The starting design was a 72-residue helical minibinder set against a GCN5-related N-acetyltransferase from Bacillota.

Target sequence: MNLRDIKEGDAGQILELVKICGPYVAPYNVYAYWILENYYSSTCKVVEDLNRIIGYVSGMPSVDKGTLFIWQICVHNDYRGKGVATLLLDSLFKKAKEYMFEKIELSISESNYASQKLFKNYSEKNNLKIIEINRCVFGDITEIVYEISLT

Starting binder: MTYQQFNFLMQPLIAWFYVKGEITDKQAKQLQKIADKRTAEAAEKNGDEVDDEEAAKLFEEIMKELKEALKN

The two are predicted to dock like this:
């Protein structure tokens, strides 16, 4: 398995991975992932195995100073439990510190217990403070907003 | 995707230029307002859904404004 930055040509495979990672990761148009590979390459990471993208994370800066937002993270079902998400998060958090971000924010569905546990466990193991800062209701869905301090 | 989803991708892109030190925070906020306005106008004219061709056109329009800001 090989961790690297997103690069030109990855958009199609990333979309195909996102399509099969439901229900908590919504696929966008392929043009959205083209924007990631051309303009967000330093905060978007992939894990390859046998020339296939099997893990992906995207980070986006905010105009609020010092905040990086995690937009999407997904790992192919056949690769779960093998440390792929940890590789993606380690690389992204290292990059966030390199760019002098003070915090990472993300939203996770209230019903997505696996993702909530992933980020809480990751934060604990790395001695990072994680707090719930908000809850947002969108129809029948409640999103929990977490903040992870990098300082 | 919707124009709202497209604009969600454009807002952090403009912020990236601020993070890299290429534009000021005042310029970033002004450009983000321009992106908000152009996507809202396009949605009002065309309806909520944007295909790849329309997204590319709108992207180029917003990037033209950013390129003008970078000349300062």
């Amino acid at each position: 398995m090989n961790l690297r930055d997103i690069k030109e040509g990855d958009a199609g495979q990333i979309l195909e991975l996102v399509k099969i990672c439901g229900p908590y990761v919504a696929p966008y148009n392929v043009y959205a992932y083209w924007i990631l590979e051309n303009y967000y390459s330093s905060t978007c990471k992939v894990v390859e195995d046998l020339n296939r993208i099997i893990g992906y994370v995207s980070g986006m800066p905010s105009v609020d100073k010092g905040t990086l937002f995690i937009w999407q993270i997904c790992v192919h079902n056949d690769y779960r439990g093998k440390g792929v998400a940890t590789l993606l998060l380690d690389s992204l958090f290292k990059k966030a510190k390199e760019y002098m971000f003070e915090k990472i924010e993300l939203s996770i569905s209230e019903s997505n217990y696996a993702s909530q546990k992933l980020f809480k466990n990751y934060s604990e193991k790395n001695n990072l403070k994680i707090i719930e800062i908000n809850r947002c209701v969108f129809g029948d869905i409640t999103e929990i907003v977490y903040e992870i301090s990098l300082t | 995707m919707t124009y709202q989803q497209f604009n969600f991708l454009m807002q952090p892109l403009i912020a990236w230029f601020y993070v890299k030190g290429e534009i000021t925070d005042k310029q970033a906020k002004q450009l983000q307002k321009i992106a908000d306005k152009r996507t809202a106008e396009a949605a009002e004219k065309n309806g909520d859904e944007v295909d790849d061709e329309e997204a590319a056109k709108l992207f180029e329009e917003i990037m033209k404004e950013l390129k003008e800001a970078l000349k300062n």

The binder's first helix laid F8, L9, P12, L13, A15 and W16 across a largely hydrophobic target surface that included Y40, M60, P61, F69 and W71. From the third helix, A55 and A56 met target Y31, while F59 rested against target Y31, W34, I35 and Y39. Binder M1, V50 and D52 hydrogen-bonded to target N29.

All structures and binding outcomes here were computed, not measured. Each mutant was compared with the parent, the best design up to that point.

The first mutant changed L to A at position 9, P to L at 12, D to N at 25 and A to G at 55, and was expected to weaken the complex. It could not be placed reliably on the target. Alanine would shorten the reach L9 had toward target Y28, A32 and W71, and glycine tends to loosen helices, but no single change could be blamed.

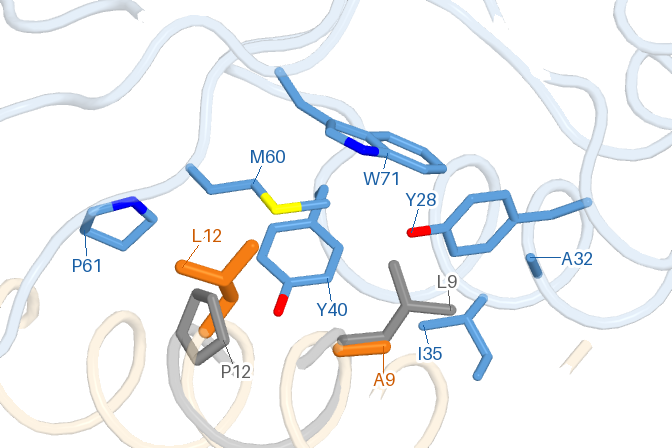
L to A at 9 and P to L at 12, overlaid on the parent's pose near target Y28, Y40, M60 and W71, with old side chains gray, new ones orange and target residues blue. These views use one predicted model apiece and draw its polar contacts as dashes; the text goes by what most predictions agree on, which may be fewer bonds.

For W to M at position 16, predicted binding went down. The tryptophan had hydrogen-bonded to the backbone of target Y39 and lain against Y40, T43, P61, Y99 and F101. Methionine lacks both the ring and its hydrogen-bond donor, which may have mattered in this parent, though the mutant's placement was too uncertain to tell.

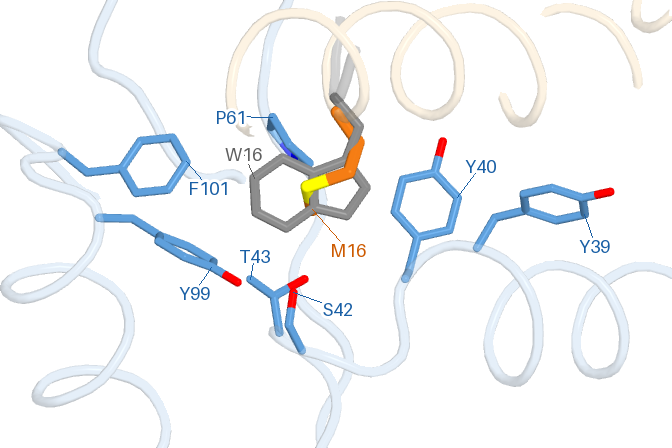
W to M at 16, with target Y39, Y40, T43, P61, Y99 and F101.

A mutant with F to Y at position 8, L to Y at 13, A to F at 15 and F to K at 59 had lower predicted affinity than the parent. No dependable pose emerged. Lysine put a charge where F59 had met hydrophobic target side chains, one plausible cost among several.

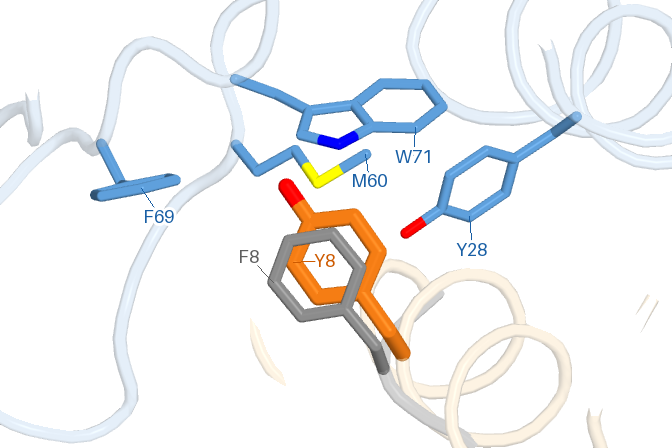
F to Y at 8, overlaid on the parent's pose near target M60, F69 and W71.

For M to Y at position 1, Q to L at 5, W to I at 16 and A to V at 56, the computed verdict was worse binding. The parent had used these positions to touch target N29, Y28, Y40 and Y31, respectively. With the new arrangement unresolved, contacts offered no explanation.

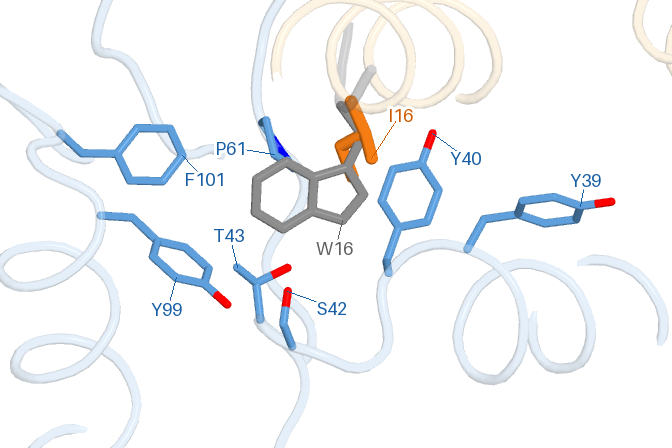
W to I at 16, with target Y39, Y40, T43, P61 and Y99.

With Q to W at position 5, F to I at 8, V to W at 19 and D to Y at 51, the binder was expected to bind less tightly. Its position was uncertain. Isoleucine may have fitted target M60, F69 and W71 less well than the flat ring of F8, or the added aromatics may have crowded the interface.

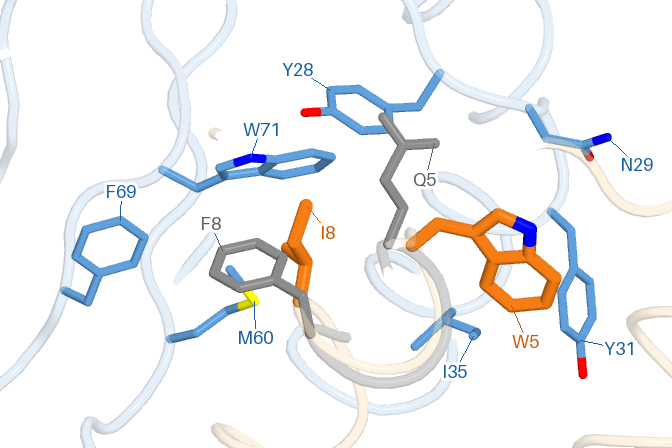
F to I at 8 and Q to W at 5, with target Y28, M60, F69 and W71.

Changing F to Y at position 8, L to F at 13, A to I at 15 and A to K at 55 weakened the predicted interaction. Again no pose could be trusted. Every side chain grew, including the alanines against target P61 and Y31, so crowding was a possible cause.

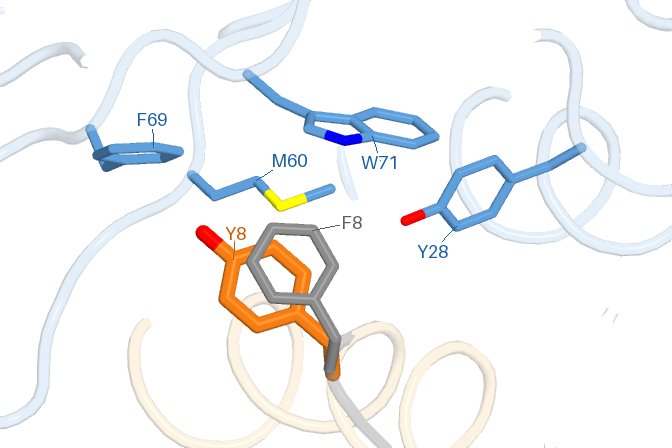
F to Y at 8, superposed on the parent's pose beside target Y28, M60, F69 and W71.

A to S at position 15 was expected to leave the complex about as strong as before. Alanine had rested on target P61, whereas serine only grazed P61, S62 and V63, its hydroxyl finding no steady partner. Binder L9 picked up target M60, but the parent was kept.

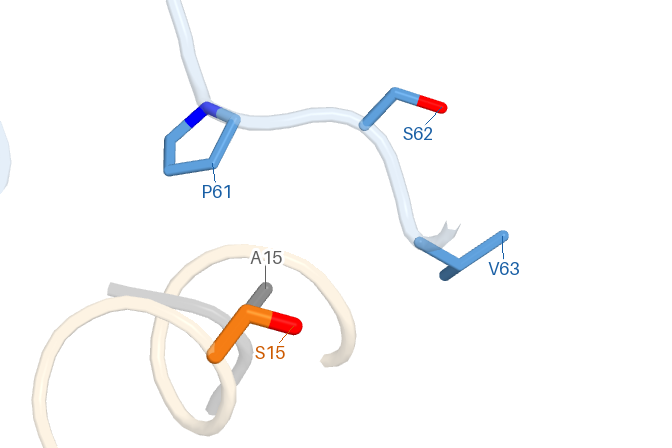
A to S at 15, with target P61, S62 and V63.

For Q to R at position 32, in the second helix, predicted binding went up. Both side chains merely brushed target V63, so direct contact did not explain the gain. Elsewhere, binder L9 gained target I35 and M60 and binder P12 gained F69, while binder L13 and F59 lost packing against target Y40 and W34, respectively. The binder may have settled differently. This mutant became the parent.

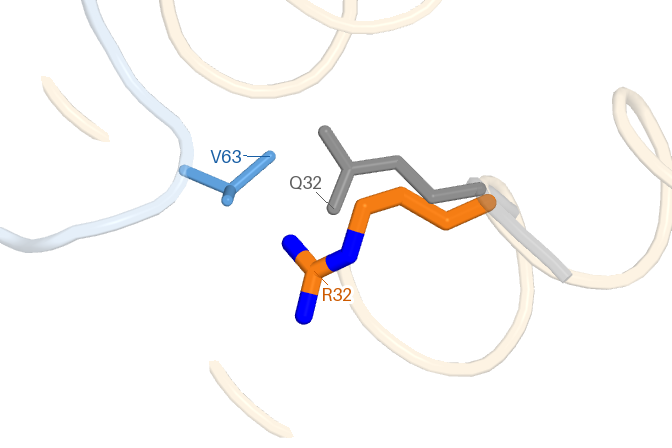
Q to R at 32, with target V63.

The mutant with P to N at position 12 had far lower predicted affinity. Proline had fitted against target Y40, M60, P61 and F69. Asparagine made a backbone hydrogen bond with Y40 but packed only against M60, and binder L9 lost target Y28 and I35. In this setting, new contacts apparently failed to repay the lost hydrophobic packing.

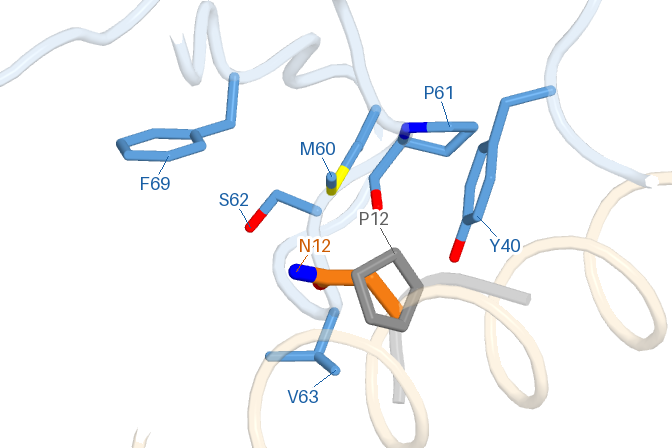
P to N at 12, with target Y40, M60, P61 and F69.

For A to P at position 55, the computed verdict was much worse binding, with no credible pose. Alanine had sat against target Y31. Proline cannot donate a backbone hydrogen bond and may have distorted this part of the third helix.

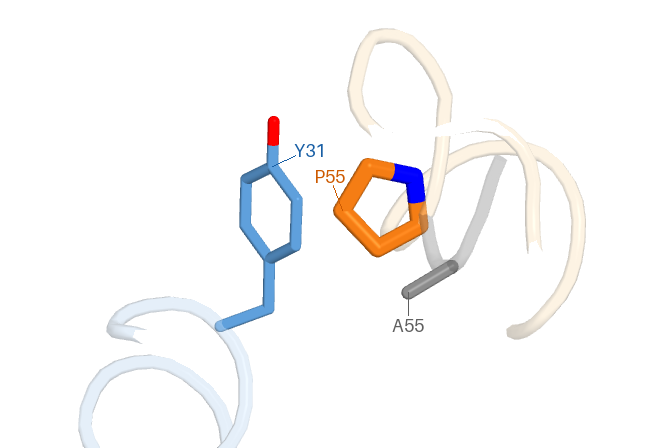
A to P at 55, with target Y31.

With A to S at position 15, now alongside R32, the binder was expected to bind far more tightly. Serine kept alanine's contact with target P61 and added a hydrogen bond to the backbone of target S62, while binder R32 settled against target V63. The same change had been neutral earlier, suggesting that R32 helped bring the hydroxyl within reach of a partner. S15 was carried forward.

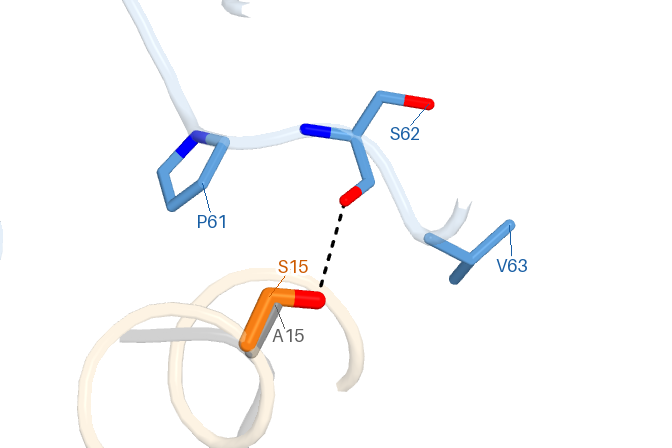
A to S at 15 in the R32 binder, with target P61, S62 and V63.

Changing M to L at position 1, P to Q at 12, L to R at 13 and D to L at 51 greatly weakened the predicted interaction. No reliable placement was found. Arginine brought a charge to where L13 had met target Y39 and Y40, a possible penalty that could not be separated from the others.

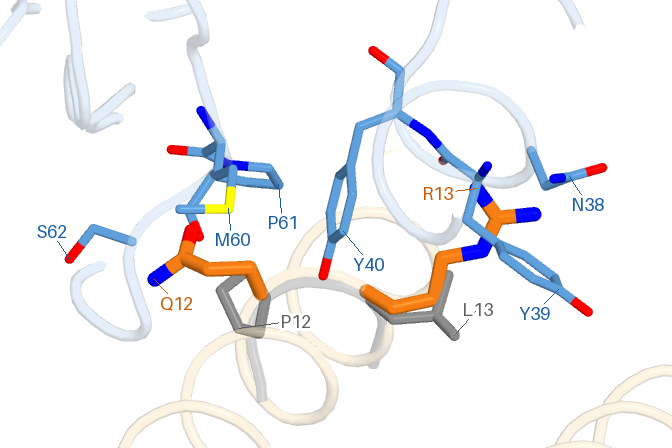
P to Q at 12 and L to R at 13, overlaid on the parent's pose near target Y39, Y40, M60 and P61.

Together, P to N at position 12, I to V at 14, W to M at 16 and Q to E at 30 were expected to strengthen the complex. N12 lay against target Y40 and M60, and M16 kept Y40, T43 and P61 while giving up Y99 and F101. Positions 14 and 30 made no lasting target contact. Binder M1, L13 and V19 gained packing, while F8 and L9 lost some.

N12 and M16 had each fared poorly alone in earlier parents, so their effects seemed to depend on their surroundings. All four changes passed into the new parent, with none singled out for credit.

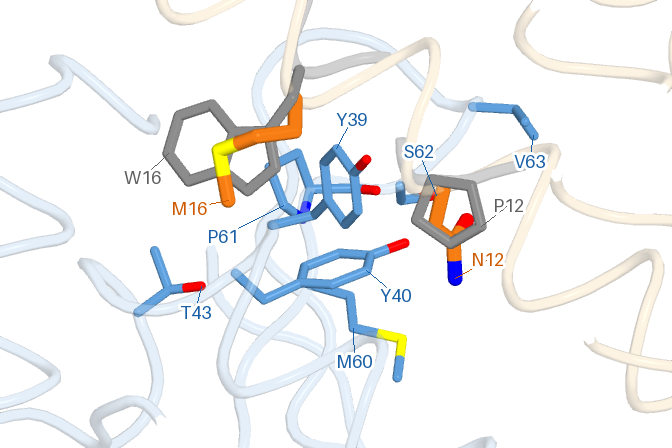
W to M at 16 and P to N at 12, with target Y40, T43, M60 and P61.

For S to M at position 15, M to L at 16, A to W at 55 and F to V at 59, predicted binding fell sharply, and the pose was uncertain. Methionine could not supply the hydroxyl that had bonded to target S62. The changes at 55 and 59 also put bulk against target Y31 and removed the ring beside it, so several causes were plausible.

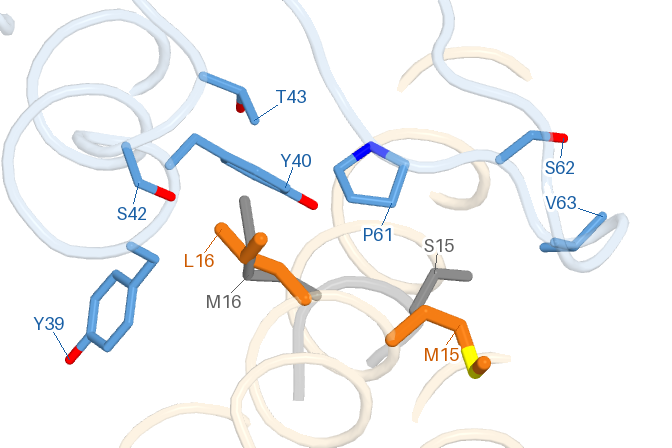
M to L at 16 and S to M at 15, with target Y40, T43, P61 and S62.

A mutant with V to I at position 14, S to A at 15, M to W at 16 and L to F at 66 had much lower predicted affinity. Tryptophan regained target Y99, but alanine lost the hydrogen bond to target S62. Binder D25 also lost a salt bridge to target K65, and binder M63 lost target Y39. Positions 14 and 66 stayed off the interface. The result fitted a role for S15 without isolating it.

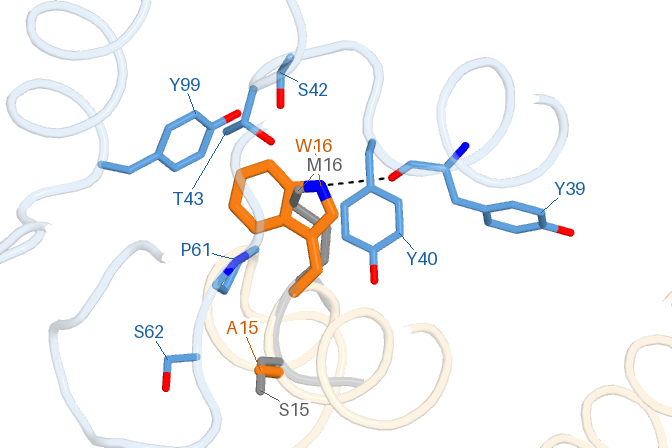
M to W at 16 and S to A at 15, with target Y40, P61, S62 and Y99.

For M to K at position 1, L to W at 9, R to E at 32 and D to N at 51, the computed verdict was far worse binding. The binder could not be positioned with confidence. Tryptophan may have been too large for the space L9 filled between target A32 and M60, and glutamate reversed the charge next to target V63.

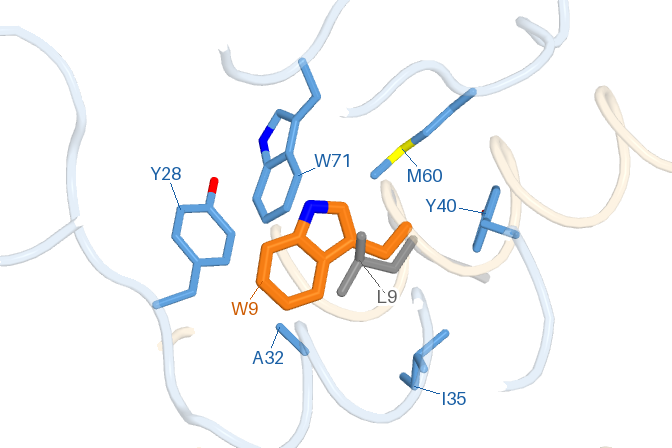
L to W at 9, overlaid on the parent's pose near target A32, Y40 and M60.

With L to M at position 13, T to D at 24, V to I at 50 and E to K at 60, the binder was expected to bind more tightly. M13 kept leucine's contacts with target Y39 and Y40, I50 kept the backbone hydrogen bond to target N29, and positions 24 and 60 had no steady target contact. Binder N12 gained target P61 and binder F17 gained target Y39, perhaps through a small adjustment of the helix. All four changes were kept.

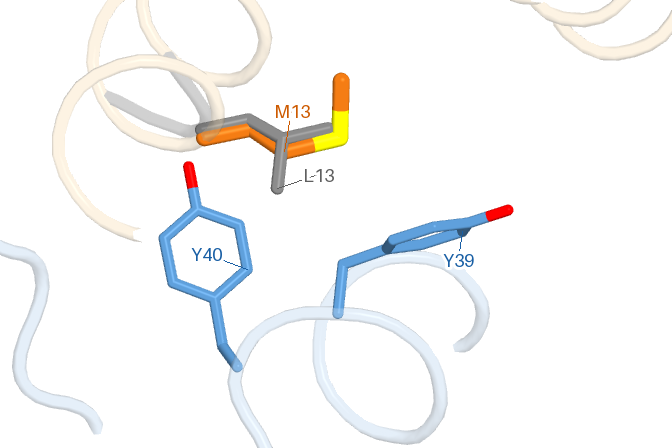
L to M at 13, with target Y39 and Y40.

That mutant was the best overall, with a confidently modelled interface and far better predicted binding than the start. It carried N12, M13, V14, S15, M16, D24, E30, R32, I50 and K60.

Final binder: MTYQQFNFLMQNMVSMFYVKGEIDDKQAKELRKIADKRTAEAAEKNGDEIDDEEAAKLFKEIMKELKEALKN

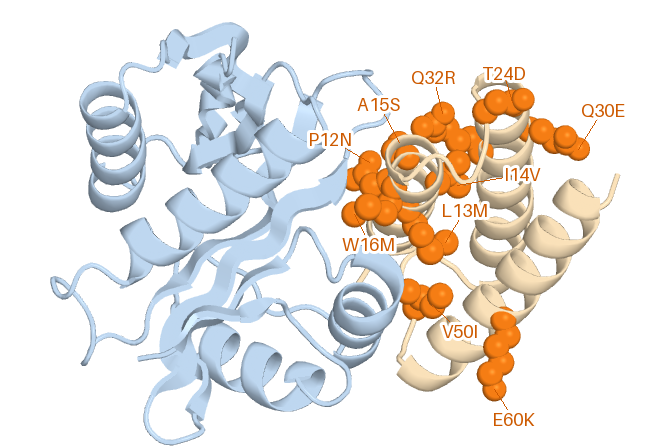
The final complex, with the target pale blue, the binder pale orange and side chains that differ from the start as orange spheres.

The predictions favored a first helix with hydrophobic side chains at 8, 9, 13 and 16, covering target A32, Y39, Y40, M60, P61 and F69. At 15 they favored a small hydroxyl reaching the backbone of target S62, in company with R32 against target V63. N12 and M16 were favored only within a combination. On the other side, the best design kept alanines at 55 and 56 against target Y31, aromatic F59 against Y31, W34, I35 and Y39, and backbone hydrogen bonds from binder positions 1 and 50 to target N29.

The predictions disfavored proline at 55. They also went against mutants with bulky residues at 9, 15 or 55, charges at 13 or 59, or a replacement for F8, although those changes were only ever tested in groups.